# Fitting a minibinder to a Copia-like N-terminal domain

An arginine stands among three methionines on one helix of our target, a long charged side chain in otherwise greasy company. The target is a retrotransposon Copia-like N-terminal domain-containing protein from a flowering plant, and our binder has 67 residues. None of these binders has been made or assayed: every structure and outcome is computed.

Target sequence: MAALNPSTLIEYLAGIETLNGSNFSDWKQKIDITLGILDLDLALCEDEPPKPNNESTTEQKAKYTKWKMSNRMSLMIMKGSIGKTIRGVIPDEYNAKSFMSNVHEQFVGPTKALANL

Starting binder: SDDLLLELIVFRNGEIVGSLRIYRDENGKVYGILRIPDIEESYDKARIIKEDVEYVFGIDVEVEYVN

That arginine is the target's R72, and the methionines are M69, M73 and M76. At the start, the binder's helix lies against this patch, while its strands reach target S7, I10 and L13. Each variant is built on the best design so far and compared with it. Swaps always name binder residues.

## 1. L5→E + G14→D

Binder L5, on the first strand, rests on target I10, and G14, in a loop, makes a backbone hydrogen bond to target D92. The variant is predicted to bind more tightly, so both swaps stay. E5 only grazes the target, and D14 lies against D92, an odd pairing of acids. The benefit may be indirect: binder V30 gains target I10, and binder F57 trades target L38 for L13 and M73.

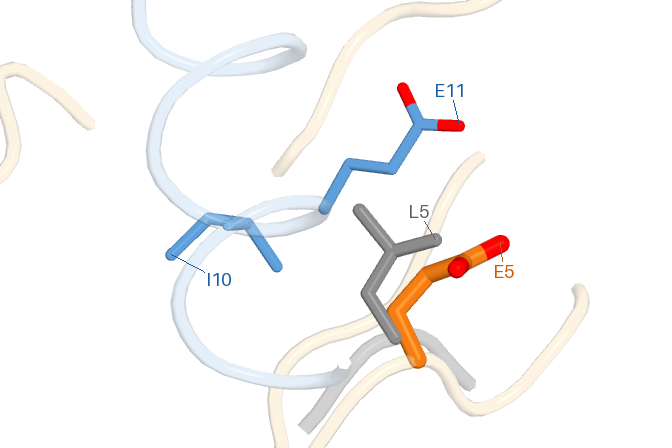
L5→E beside target I10 and E11, with the old side chain in gray, the new one in orange and target residues in blue. Dashes in these pictures mark polar contacts in a single prediction; some don't hold up in repeat predictions, and the text doesn't count them.

## 2. E5→W + G28→T

Binder E5 skims target I10 and A14, while G28, on the third strand, brushes target S7. The pair is predicted to be tolerated, with no real gain, and we leave it behind. W5 spreads over target S7, I10 and E11, and T28 stays peripheral. Binder R24 loses its hydrogen bond to S7 and V30 lets go of I10, perhaps cancelling what the ring adds.

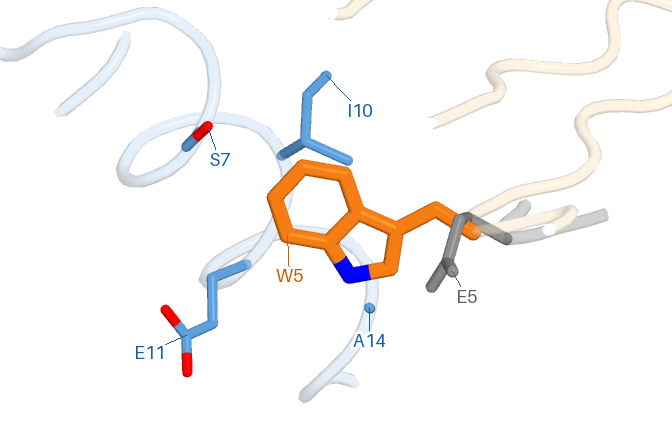
E5→W with target S7, I10, E11 and A14.

## 3. L8→F + F57→W

Binder L8, on the first strand, leans on target M76. F57, on the helix, nestles among target L9, I10, L13 and M73. The predicted effect is strongly negative, and no reliable binding arrangement emerges. Both swaps keep the greasy character but add bulk, so crowding at either position is a reasonable guess.

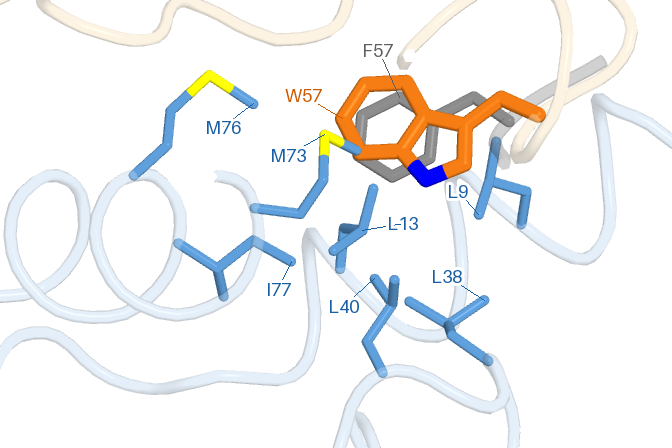
F57→W among target L9, L13, L38, M73 and M76.

## 4. Y55→V + G58→N

Y55, on the binder's helix, covers target M69, and G58, in the following loop, just reaches target P6. This one is predicted to bind more weakly. V55 has no lasting contact, and N58 only brushes target L4 and P6. Valine is probably too short to cover the methionine, though losing a flexible glycine could also matter.

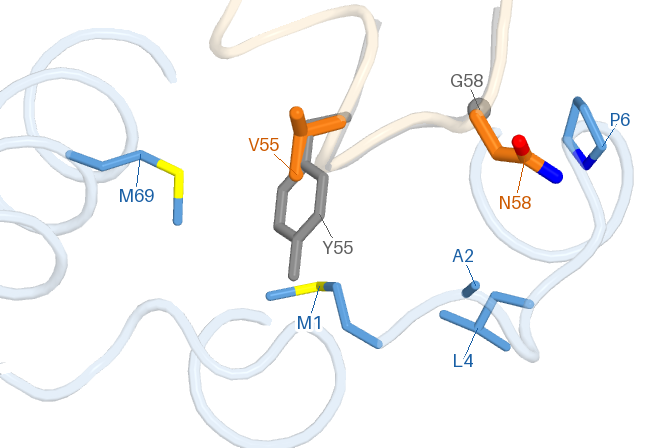
Y55→V + G58→N near target M1, L4, P6 and M69.

## 5. D52→I + F57→E

Binder D52, on the helix, forms a salt bridge with target R72 and touches M69 and M73. F57 occupies its hydrophobic patch around target L9 and L13. These swaps are predicted to be severely damaging, leaving no dependable model of the complex. Burying a glutamate among leucines is likely costly, and isoleucine also gives up the salt bridge.

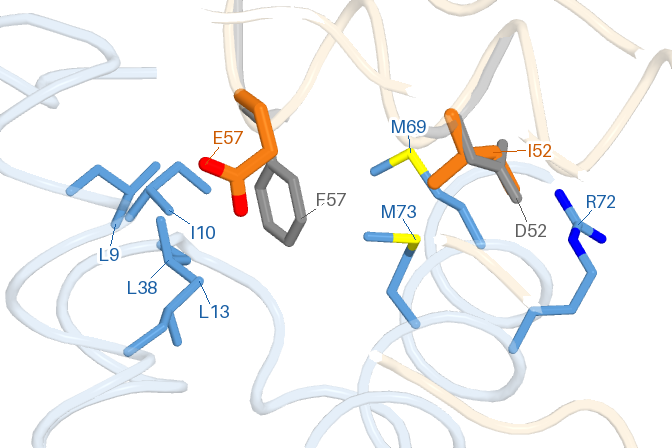
D52→I + F57→E with target L9, L13, M69, R72 and M73.

## 6. R24→S + G58→L

R24, on the binder's second strand, hydrogen-bonds to target S7, while G58 sits at the fringe by target P6. Together the swaps are predicted to impair binding greatly, and the binder finds no convincing placement. Variant 2 loses that hydrogen bond without harm, so the cause may lie in the binder's own fold, perhaps in a turn that needs glycine.

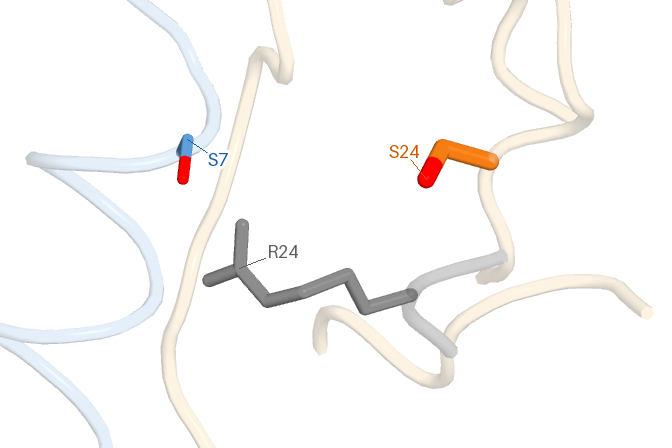
R24→S next to target S7.

## 7. E5→K + D52→N

We reverse the charge of binder E5, at the edge of target I10 and A14, and neutralize D52, the partner of target R72. The predicted effect is negative. K5 stays marginal, and N52 still touches target M69 and M73, but its salt bridge becomes an ordinary hydrogen bond. That weaker pairing may explain the loss, along with binder V30 leaving target I10.

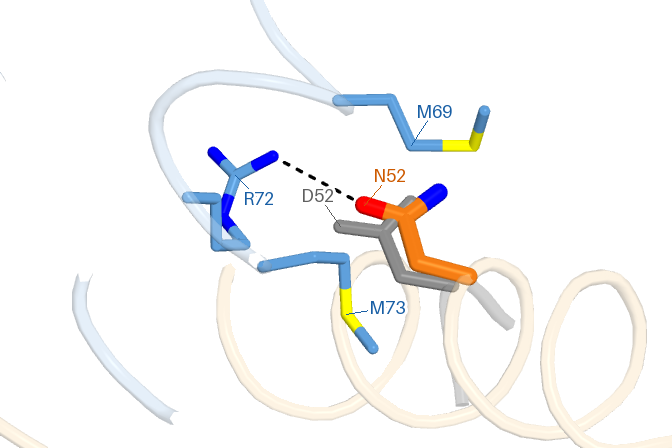
D52→N facing target M69, R72 and M73.

## 8. I9→L + F57→R

Binder I9, on the first strand, makes glancing contact with target M76 and R87, and F57 lies against target L9, I10, L13 and M73. The combination is predicted to be very harmful, with no credible docked structure. Leucine is a mild change, so suspicion falls on arginine: this nonpolar patch seems to suit a positive charge no better than a negative one.

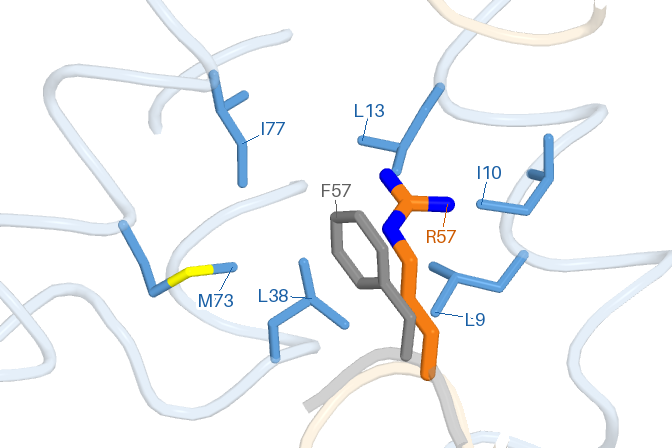
F57→R among target L9, I10, L13, L38 and M73.

## 9. D52→Y + V56→F

Binder D52 holds the salt bridge to target R72. One helical turn along, V56 sits among target L38, L40, M69 and M73. The pair is predicted to improve binding, and we carry both forward.

The binder shifts on the target. Y52 lies on target L40, M69 and M73 and hydrogen-bonds to the backbone of L38, while the backbone of F56 bonds to that of target A3 and L4. Binder L8 gains target L13 and F11 gains G80, although R24 loses its bond to S7. Tyrosine's ring and hydroxyl plausibly repay the lost salt bridge, but we cannot divide the credit between the swaps.

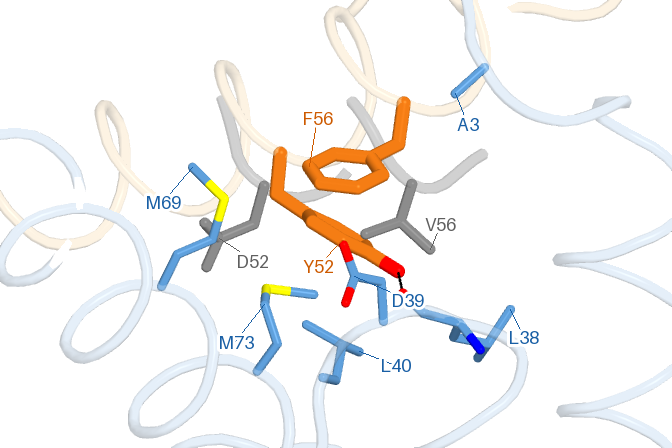
D52→Y + V56→F with target A3, L38, L40, M69 and M73.

## 10. D14→N + E51→L

Binder D14 sits close to the like charge of target D92, and E51, on the helix, hardly reaches target M69. The variant is predicted to bind far more weakly, and its position on the target becomes uncertain. We might expect relief from removing a repulsion; the contacts do not explain this result.

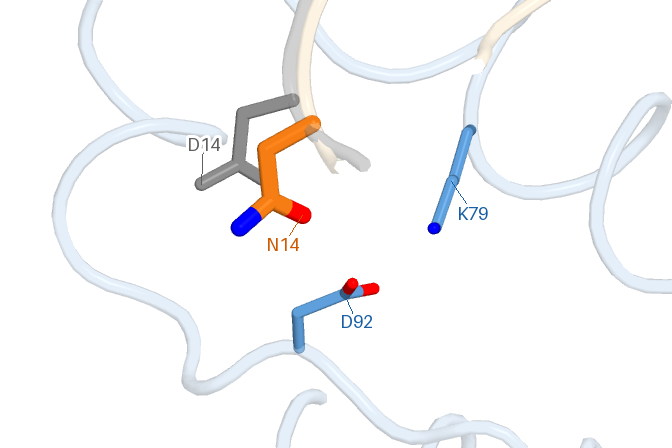
D14→N near target K79 and D92.

## 11. I16→T + R24→E

Both positions are on the binder's second strand, I16 grazing target R87 and R24 now only skimming target S7 and I10. The predicted effect is sharply negative, with no trustworthy complex. So little direct contact is at stake that we might suspect a disturbed binder sheet, or repulsion between E24 and target E11.

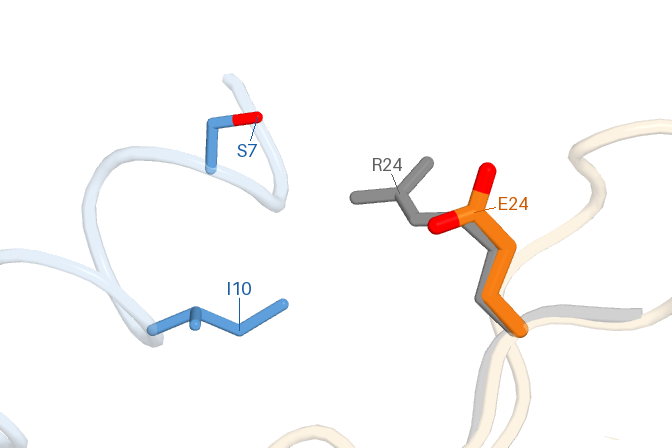
R24→E beside target S7 and I10.

## 12. E51→M + F57→Q

Binder E51 is marginal at target M69. Since the shift, F57 rests on target L4, P6, L9 and L38. These changes are predicted to be highly damaging, and no settled arrangement appears. Glutamine is uncharged but polar, and probably a poor substitute for a ring here. Still, E51 is also replaced in variant 10, so it may share the blame.

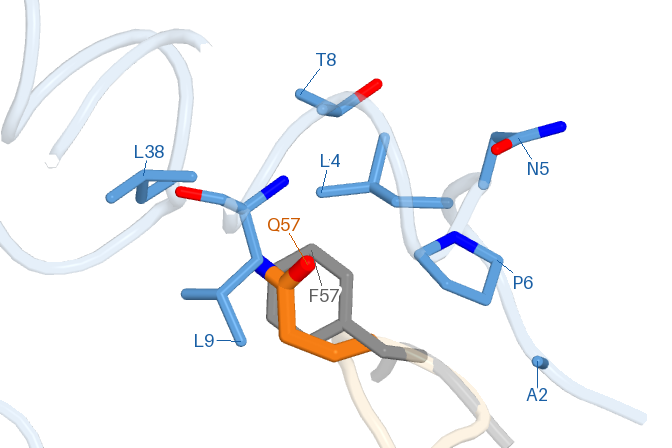
F57→Q among target L4, P6, L9 and L38.

## 13. L6→A + K45→I

Binder L6, on the first strand, contacts target I10 and L13. K45, on the helix, lies against target R72, positive beside positive. The swaps are predicted to be advantageous, and both are kept. A6 scarcely touches I10, while I45 keeps the contact with R72 without the repulsion. Binder I22 gains target L9, and F11 gains a backbone hydrogen bond to R72. Charge relief and a closer fit around the small alanine could each contribute.

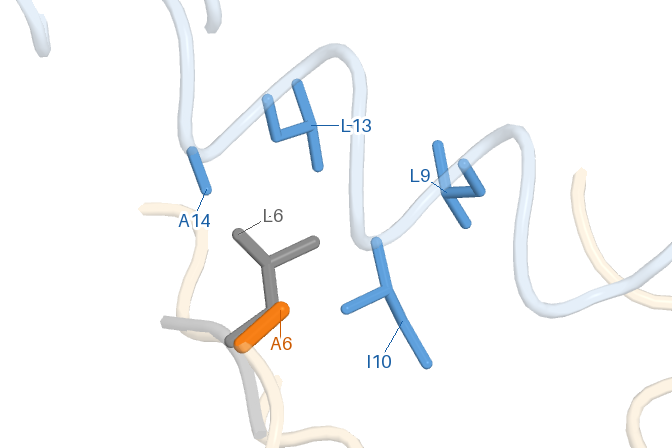
L6→A with target L9, I10, L13 and A14.

## 14. L8→W + N13→V

Binder L8 fits against target L13 and M76, and the loop residue N13 makes a backbone hydrogen bond to target K79. The pair is predicted to impair binding severely, leaving no reliable placement. Tryptophan may overfill the leucine's space, and branched valine may resist a loop shape that asparagine adopts easily.

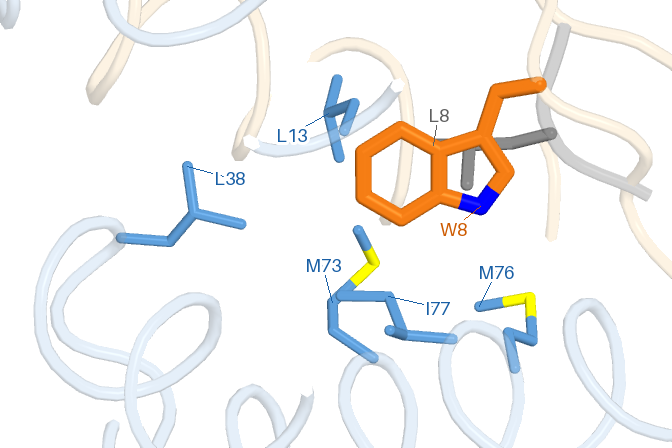
L8→W among target L13, L38, M73, M76 and I77.

## 15. N13→E + Y52→V

Binder N13 provides that link to target K79, while Y52 bonds to the backbone of target L38 and covers L40, M69 and M73. This variant is predicted to bind much more weakly. The binder docks differently, with V52 on target L9 and L13 and E13 making no stable contact. Valine has neither tyrosine's reach nor its hydroxyl, so an anchor is probably lost.

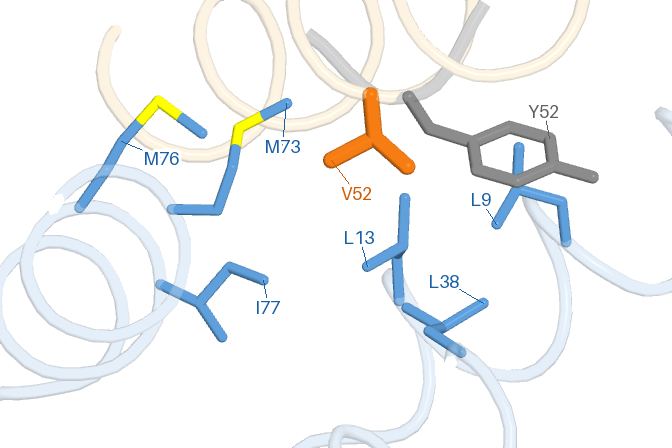
N13→E + Y52→V, showing position 52 with target L9, L13, L38 and M73.

## 16. I45→E + I59→F

Binder I45 leans on target R72, and I59, in the loop after the helix, touches target P6. The swaps are predicted to be harmless but bring no clear gain, so we keep both isoleucines. E45 lies along R72 and forms a salt bridge, and F59 reaches target L9 as well as P6. The exposed salt bridge may be worth little more than the nonpolar contact.

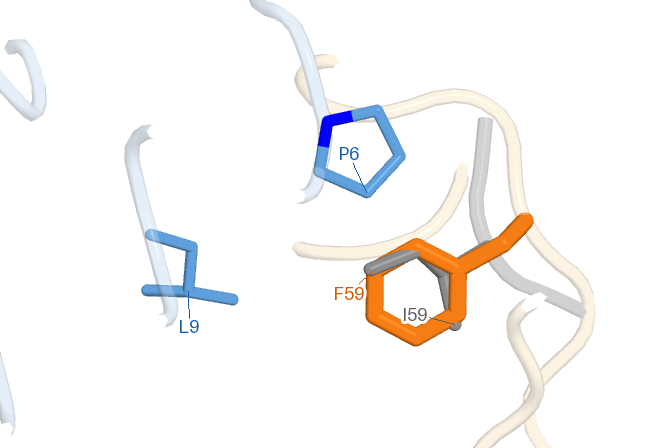
I59→F beside target P6 and L9.

## 17. L8→F + I49→M

Binder L8 meets target L13 and M76, and I49, on the helix, meets target R72, M73 and M76. The predicted effect is heavily negative, with no convincing complex. An aromatic at position 8 again accompanies a large loss, suggesting limited room, though methionine may also fit less snugly than isoleucine.

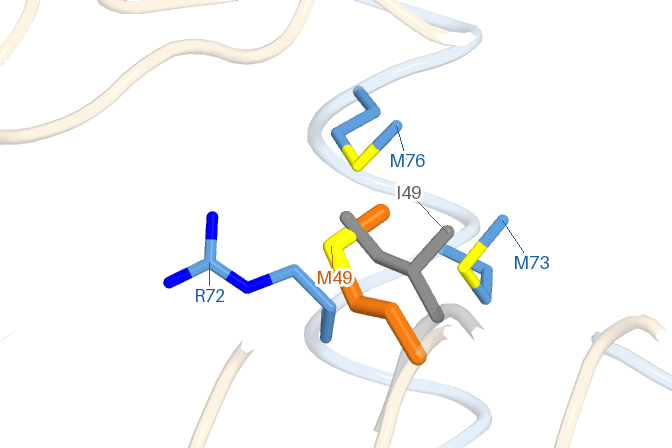
I49→M facing target R72, M73 and M76.

## 18. I22→W + Y52→W

Binder I22, on the second strand, sits on target L9 and I10. Y52 spans target L40, M69 and M73, bonding to the backbone of L38. The double swap is predicted to be extremely harmful, and the binder has no well-defined position. Either tryptophan could be too bulky, and W52 also lacks tyrosine's hydroxyl.

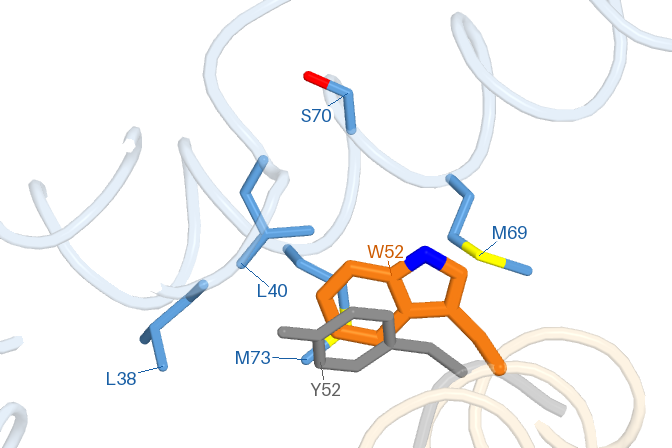
Y52→W among target L38, L40, M69, S70 and M73.

## What this target wants

The best design overall is variant 13, carrying L5→E + L6→A + G14→D + K45→I + D52→Y + V56→F. It is predicted to bind far more tightly than the starting design, with a confidently modelled interface.

Final binder: SDDLEAELIVFRNDEIVGSLRIYRDENGKVYGILRIPDIEESYDIARIIKEYVEYFFGIDVEVEYVN

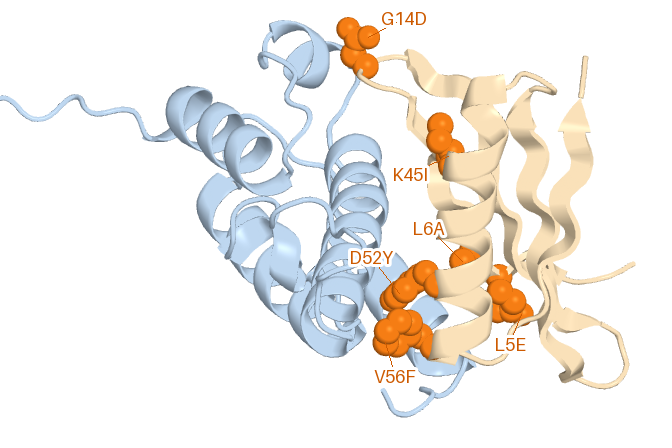
The final complex, with the target in pale blue, the binder in pale orange and side chains that differ from the start as orange spheres.

Because the swaps come in pairs, our lessons about single positions are inferences. The predictions favor an aromatic face on the binder's helix. Y52 covers target L40, M69 and M73 and bonds to the L38 backbone. Y55 and F56 meet target M1, with F56 also reaching D39 and M69. F57 fills the patch formed by target L4, P6, L9 and L38.

Around these rings, they favor medium-sized aliphatic side chains: binder L8 against target L13 and M76, I22 against L9 and I10, and I48 and I49 along the methionine-rich helix. Beside target R72, binder position 45 can be nonpolar or acidic, and alanine suffices at position 6. Binder F11 and N13 hold the edge at target K79, with F11 also on G80 and R87.

The predictions argue against aromatics at binder position 8, charged or polar residues at 57, tryptophan at 22, 52 or 57, and probably lysine at 45. They also counsel care with binder D14, R24, E51 and G58, whose contacts look modest but whose replacement accompanies a predicted loss in every variant that tries it.